User: Here are the two sequences.

Target, a DUF7674 domain-containing protein from Sphingobacterium: MKIIHKSDLLPLISAEIPEVSEEVNRLSSRENIAGAIQIVVTFMKDMLQHHNLPRVRWSMMFMGWLYGRSDAAVKEIIENLFVRSFNGMKRICNPQEWQSVETKIPYSLRSVYIRQLSSL

Starting minibinder, 72 residues: MSSERQREIEEAAEQLLEIYEASGGPFPNPEVSRAFSELYKALIAEGDPSTANQIFERFLEKLEEKGYYELQ

Predicted complex (target, then binder):
């Protein structure tokens, strides 16, 4: 599939991040992508708290891939929930950890993050 | 770092690459995700999360060497 729509998102997240698949599958609507993205954010913060930087980076690569192939509605939700959470992730990290994670954020997501920091 | 530790890192990263290749390539790739999660849990139980990080770094390097992934 070249373009990812709302109905595609939950199965992709469940497949790529098996640690959260049961939680994602318990969402009452397959189109509750806001709920699914919040579950991913919580997962990544949990991984950061356990210093599992590689898992965070792999999940970040997946989210960049997902963002690049998503329609506008899904992109907007990723921007407003996932990318907006980066400040929270940064606060969990020591400076060296954040540098490691930040330098590997896919460019498309990093561009959104920088725009959000500037508040226009 | 000892030669034995370096060889262990290389071997584990090669195993992750083999799983990646058997799974058919880029995202979604849940077999790699599961394999790494299991490896990480085992290394944490041994008190060695640093080795897990090194294995994953080496795995990403192998992906780049093969042309499967480019960091941006």
């Amino acid at each position: 599939m070249k373009i990812i729509h709302k109905s595609d998102l939950l199965p992709l997240i469940s497949a790529e991040i098996p640690e959260v698949s049961e939680e994602v599958n318990r969402l009452s609507s397959r189109e509750n992508i806001a709920g699914a993205i919040q579950i991913v954010v919580t997962f990544m913060k949990d991984m950061l708290q356990h210093h599992n930087l590689p898992r965070v980076r792999w999940s970040m690569m997946f989210m960049g891939w997902l963002y690049g192939r998503s329609d506008a509605a899904v992109k907007e939700i990723i921007e407003n929930l996932f990318v907006r959470s980066f400040n929270g992730m940064k606060r969990i990290c020591n400076p060296q950890e954040w540098q490691s994670v930040e330098t590997k954020i896919p460019y498309s997501l990093r561009s959104v993050y920088i725009r959000q920091l500037s508040s226009l | 770092m000892s030669s034995e530790r370096q060889r262990e890192i290389e071997e584990a990263a090669e195993q992750l690459l083999e799983i990646y290749e058997a799974s058919g390539g880029p995202f979604p790739n849940p077999e790699v995700s599961r394999a790494f999660s299991e490896l990480y849990k085992a290394l944490i139980a041994e008190g060695d999360p640093s080795t897990a990080n090194q294995i994953f770094e080496r795995f990403l390097e192998k992906l780049e060497e093969k042309g499967y992934y480019e960091l941006q």

What is the site like?

Expert: It is mostly helical. The target offers hydrophobic Pro54, Trp58, Met61, Phe62 and Trp65, along with acidic Glu16 and Glu19 and basic Arg55 and Arg57. The binder meets these with its second and third helices and the loop before helix 2. All structures and binding outcomes here are computed, not measured. Each design is compared with the template, the best design so far.

User: Would a binder with F36R and F59V outcompete the starting template?

Expert: No, it is predicted to lose. In the template, Phe36 in helix 2 rests on the target's Pro54, and Phe59 in helix 3 on its Trp58. The variant has no reliable pose, so losing aromatic packing is only a possible explanation.

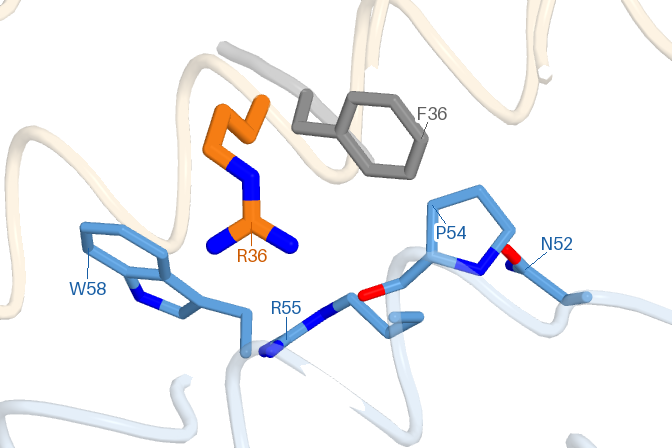
F36R overlaid on the template's pose, with the old side chain gray, the new one orange, and target residues Asn52, Pro54, Arg55 and Trp58 blue. The close-ups each come from a single predicted structure, whose polar contacts are dashed; the text follows the consensus of the predictions, so the two can differ.

User: Does Q72V leave affinity intact?

Expert: Yes, predicted affinity holds. The binder's terminal Gln72 only grazes the target's Tyr107, while valine lies against its Pro106. Trading these peripheral contacts seems to matter little.

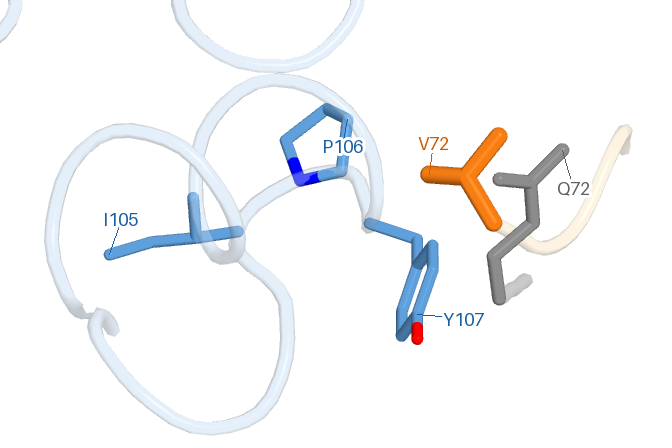
Q72V near target Pro106 and Tyr107.

User: Good or bad for binding: F27V, P28Y and F36D?

Expert: Neither, by prediction. The binder's loop residue Phe27 spans the target's Glu16, Trp58, Met61, Phe62 and Trp65, whereas valine keeps only Met61. Tyr28 retains proline's contact with target Leu12 and picks up Glu16, Phe62 and Trp65, perhaps compensating. Asp36 trades packing on Pro54 for a salt bridge to target Arg55. The template stays.

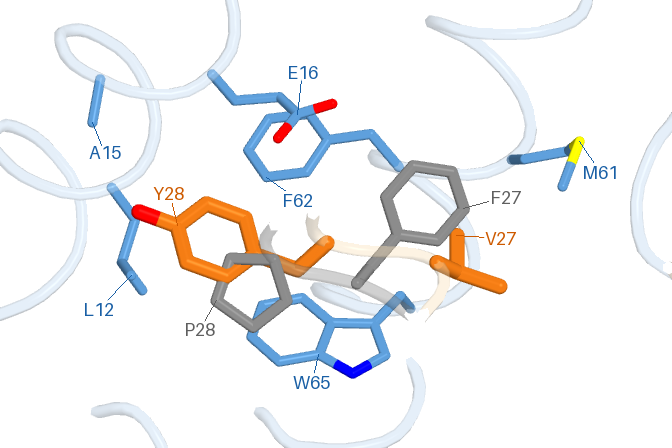
F27V and P28Y with target Leu12, Glu16, Met61, Phe62 and Trp65, the old binder overlaid on the new pose.

User: Would N29P, F56H and E57G together beat the template?

Expert: No, they would plausibly lose, and the pose is uncertain. Proline has no backbone NH, which could threaten the binder's backbone hydrogen bond from Asn29 to target Glu16. Histidine is more polar than Phe56, which covers target Pro54 and Trp58, and glycine cannot form the binder's Glu57 salt bridge to target Arg57. Any of these could contribute.

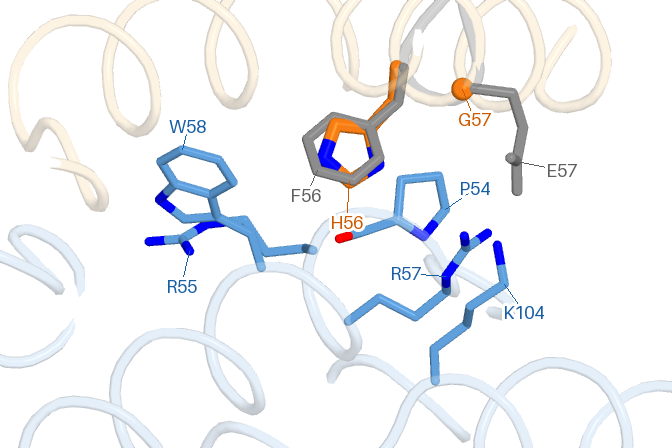
F56H and E57G overlaid on the template's pose near target Pro54, Arg57 and Trp58.

User: Does affinity survive E57L, F59E and Y69M?

Expert: No, predicted affinity drops. The binder gives up the charge that pairs with target Arg57, gains one where Phe59 meets Trp58, and loses the Tyr69 ring that lies on target Met61. With no dependable pose, the cause remains open.

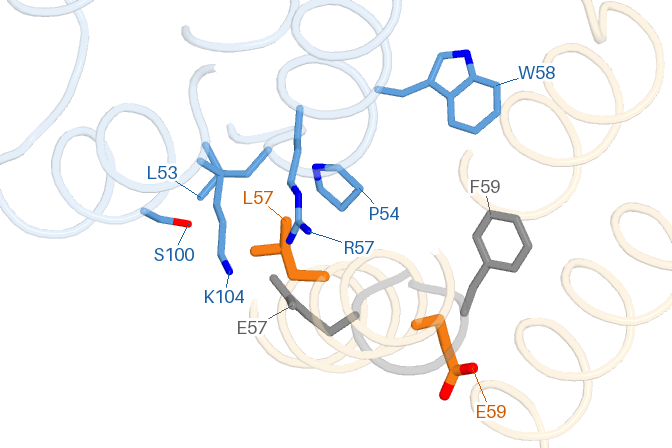
E57L and F59E near target Pro54, Arg57 and Trp58.

User: Is S33A good or bad for binding?

Expert: Neither, in the model. Ser33 in the binder's helix 2 hydrogen-bonds to the target's Glu16 and Trp58, while alanine simply nestles against Glu16. Those bonds appear dispensable, perhaps because alanine fits the space and suits a helix.

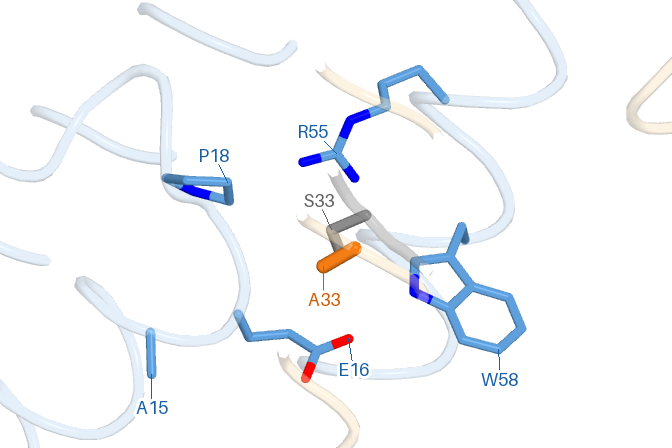
S33A beside target Glu16 and Trp58.

User: Would the L71Y variant outcompete the template?

Expert: Plausibly not; they look evenly matched. Leu71 in the binder's tail makes no lasting contact. Tyrosine reaches the target's Lys104, but this adds no predicted advantage.

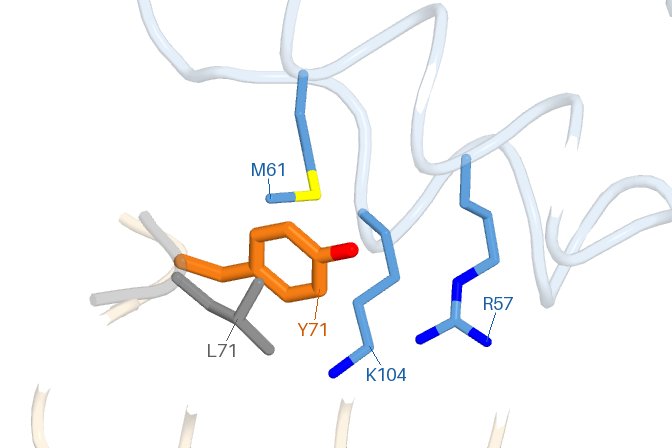
L71Y near target Arg57, Met61 and Lys104.

User: Do F27S and P30F preserve affinity?

Expert: No, computed affinity falls, and the binder cannot be placed reliably. Serine may be too small for the target's hydrophobic patch beneath Phe27. Alternatively, phenylalanine may crowd the start of helix 2, where Pro30 meets target Ala15.

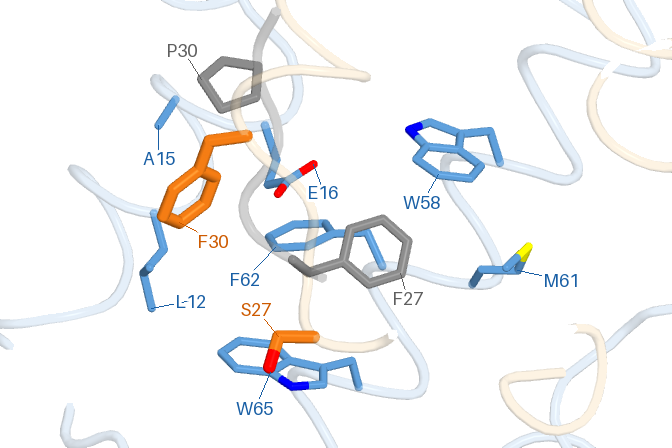
F27S and P30F with target Ala15, Glu16, Trp58, Phe62 and Trp65.

User: Good or bad: F27K, P28A and S37N?

Expert: Bad for predicted binding. Lysine brings charge to the position facing that hydrophobic patch, alanine replaces the proline touching target Leu12, and asparagine replaces a serine hydrogen-bonded to target Glu19 and Arg55. No trustworthy pose emerges to show which matters.

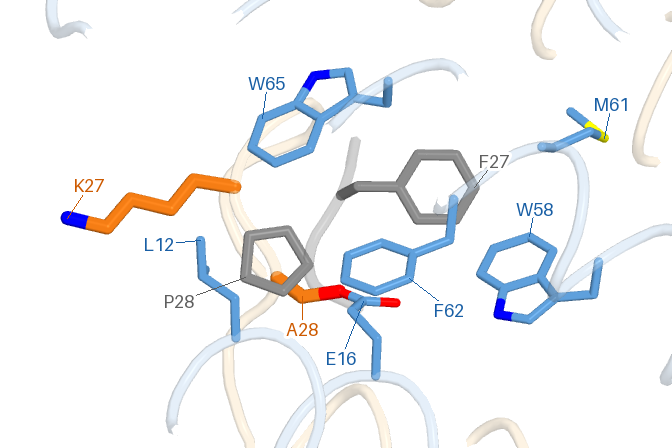
F27K and P28A near target Leu12, Trp58, Met61, Phe62 and Trp65.

User: Would F59M alone beat the template?

Expert: Probably not; the prediction is a tie. Methionine loses the steady contact that Phe59 makes with target Trp58, so this ring seems inessential. The earlier valine and glutamate came with other mutations, which may account for those losses.

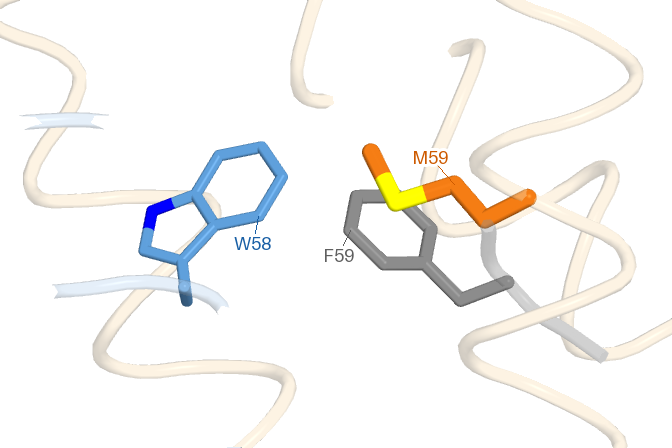
F59M beside target Trp58.

User: Do F27V and F56S leave affinity intact?

Expert: Predicted affinity actually rises sharply, making this the new template. Val27 keeps the target's Trp58, Met61, Phe62 and Trp65 but leaves Glu16. Ser56 keeps Pro54 and leaves Trp58, which the binder's Phe36 now reaches. Its Pro28 shifts from target Leu12 to Phe62. Removing two bulky rings may let the binder settle better, though neither mutation earns the credit alone.

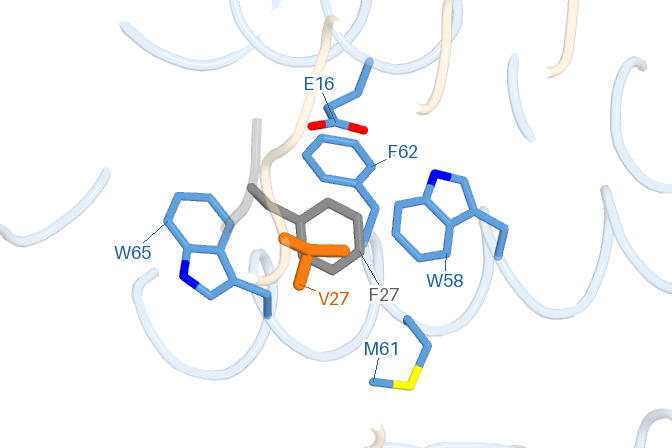
F27V with target Glu16, Trp58, Met61, Phe62 and Trp65.

User: Are V27Q, F36I and Q72N good or bad for binding?

Expert: Very good, by prediction, and all three enter the template. Gln27 covers the same four target residues as valine and adds a backbone hydrogen bond to Trp65. Ile36 keeps target Trp58 while releasing Arg55, and the binder's Asn29 now also leans on Trp58. Asn72 still only brushes target Tyr107, so the first two mutations seem likelier contributors.

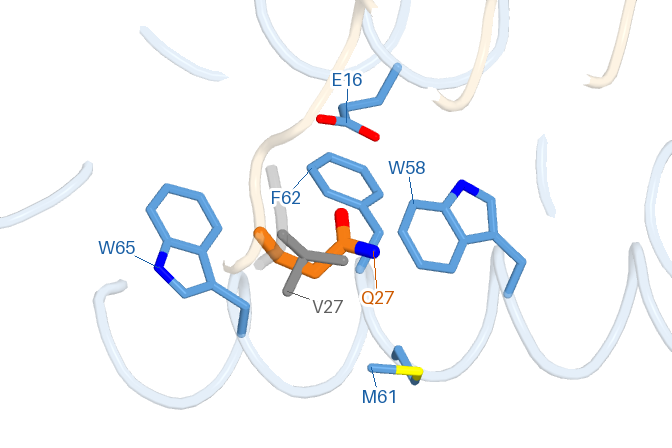
V27Q with target Trp58, Met61, Phe62 and Trp65.

User: Would A42K outcompete this template?

Expert: Plausibly not; they look level. Neither residue at this helix 2 position steadily touches the target. The binder's Gln27 swaps its hydrogen bond to Trp65 for one to the Trp58 backbone, with no evident benefit.

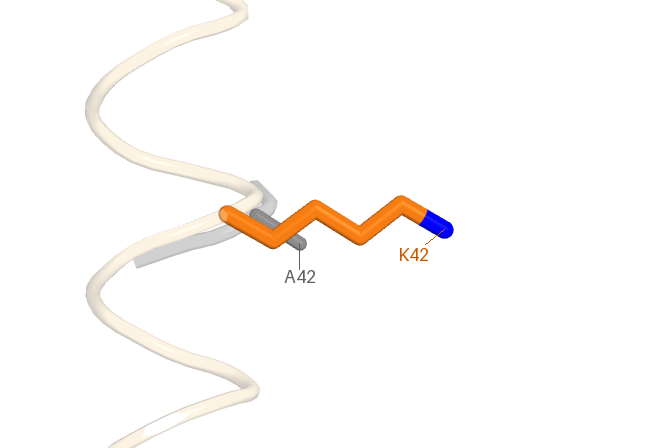
A42K, with no target residue close enough to draw.

User: Does N29R leave affinity intact?

Expert: No, modelled affinity drops. Arginine keeps the backbone hydrogen bond to target Glu16 but loses asparagine's packing on Trp58, and the binder's Gln27 slips off target Met61 and Phe62. The long side chain may unsettle the loop, despite the acidic partner nearby.

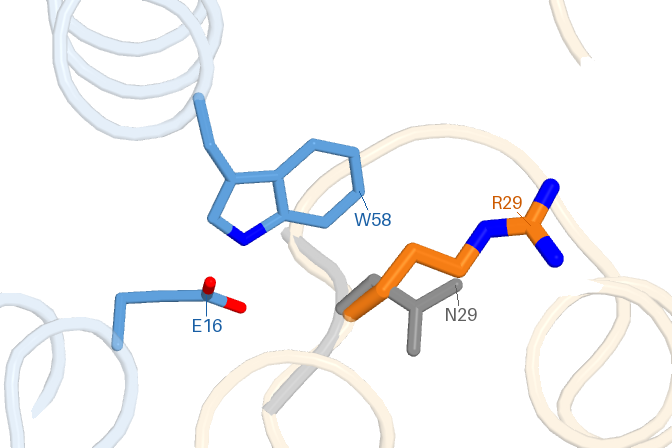
N29R beside target Glu16 and Trp58.

User: Good or bad: Y40W, E57M and F59S?

Expert: Very bad, according to the prediction. In the template, the binder's Tyr40 touches and hydrogen-bonds to target Asn52, Glu57 pairs with target Arg57, and Phe59 meets Trp58. All three interactions are at risk, but without a credible pose the blame cannot be divided.

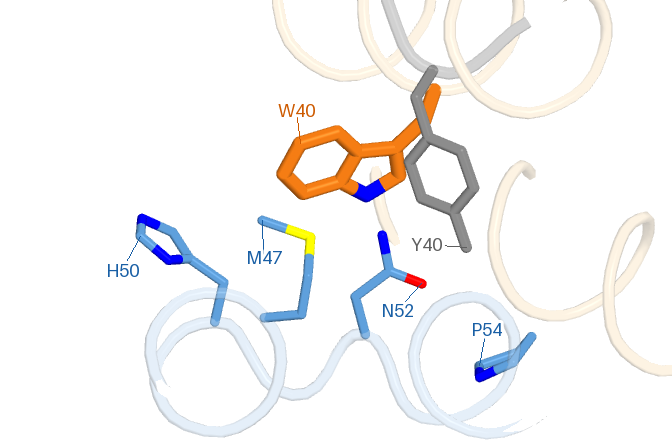
Y40W near target His50, Asn52 and Pro54.

User: Would N53T with N72W beat the template?

Expert: No, it would plausibly lose. The binder's Asn53, in helix 3, hydrogen-bonds to the target's His51 backbone, whereas threonine rests on Pro54. Trp72 finds target Met61, but the binder loses Tyr40's hydrogen bond to Asn52 and its salt bridge to Arg57. The new packing may not repay those polar losses.

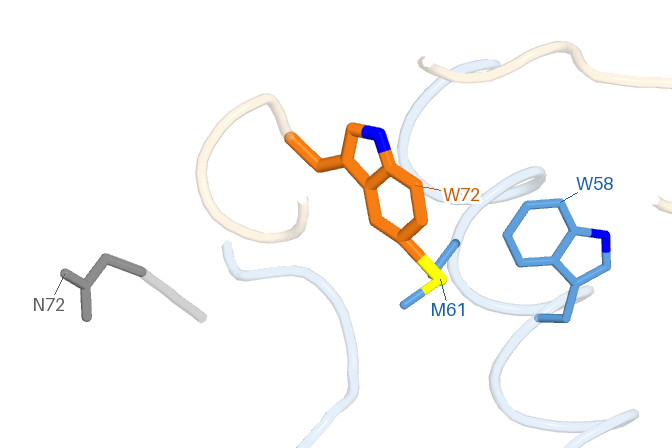
N72W near target Trp58 and Met61, the old binder overlaid on the new pose.

User: Does S56V preserve affinity?

Expert: Predicted affinity actually increases, and Val56 joins the template. Both residues touch the target's Pro54, but valine's nonpolar branches probably suit that ring better than a hydroxyl. The binder's Tyr40 also moves its hydrogen bond from target Asn52 to the Arg55 backbone, while its Asn53 gains one to Asn52.

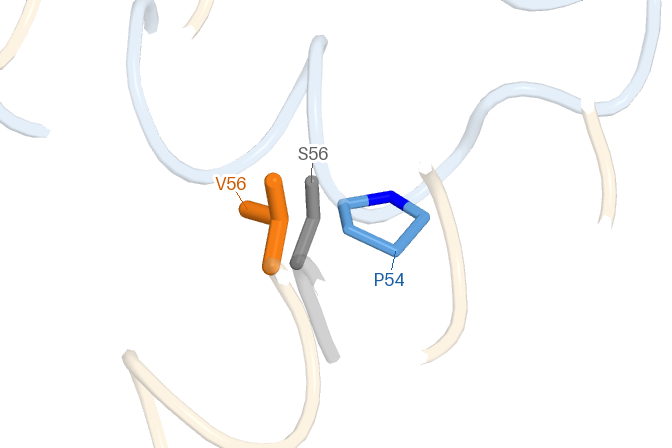
S56V against target Pro54.

User: Good or bad for binding: G25A and P26A?

Expert: Good, in the prediction, so both are kept. Neither loop position steadily touches the target before or after, although the binder's Pro28 regains target Phe62. A change in loop shape or flexibility could be responsible; the contacts alone do not settle it.

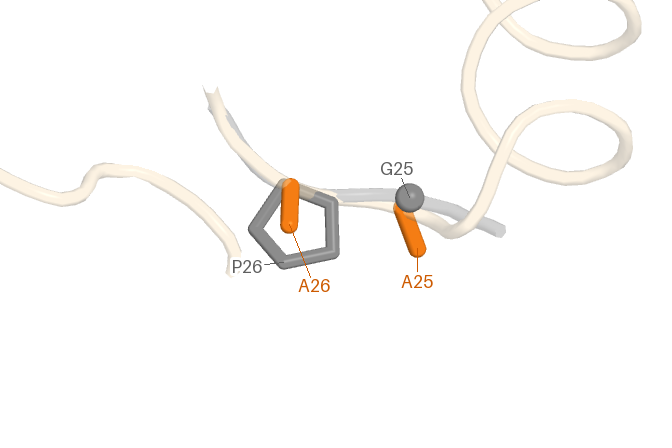
G25A and P26A, with no target residue close enough to draw.

User: Which design is best overall?

Expert: That last one, which carries G25A, P26A, F27Q, F36I, F56V and Q72N relative to the start. It is predicted to bind far better, with a confidently modelled interface.

Final binder: MSSERQREIEEAAEQLLEIYEASGAAQPNPEVSRAISELYKALIAEGDPSTANQIVERFLEKLEEKGYYELN

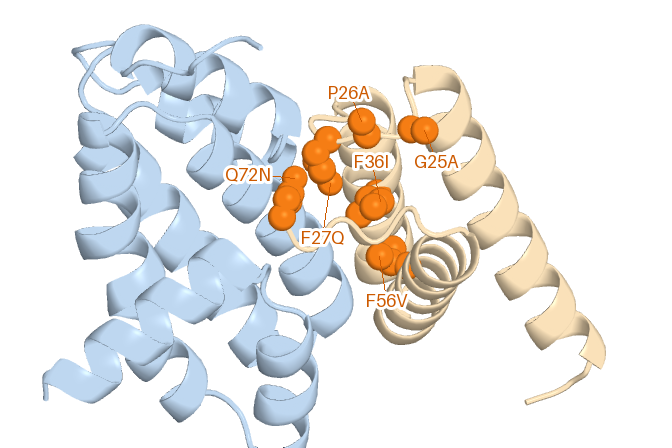
The final complex, with the target pale blue, the binder pale orange and side chains that differ from the start as orange spheres.

User: What does this target want from a binder?

Expert: The predictions favor surrounding the target's Trp58, here with the binder's Tyr20, Gln27, Asn29, Val32, Ser33, Ile36 and Phe59. Binder positions 27 and 28 also cover the patch around target Phe62 and Trp65. The best designs have uncharged, medium-sized side chains at 27 and 36, glutamine and isoleucine, although these arrive together. Single mutations support valine over serine at 56, against target Pro54, and asparagine over arginine at 29. Alanines at 25 and 26 help as a pair.

Polar contacts border this core. The binder's Asn29, Ser33 and Ser37 hydrogen-bond to target Glu16 or Glu19, its Tyr40 and Asn53 engage His51, Asn52 and Arg55, and its Glu64 pairs with Arg57 and Lys104. Position 33 tolerates alanine and 59 methionine, while extra tail contacts alone bring no predicted gain.

The predictions argue against arginine at 29. They also warn, less firmly because other mutations come along, against proline there, serine or lysine at 27, arginine at 36, small or charged residues at 59, and replacing the binder's Tyr40, Asn53 or Glu57.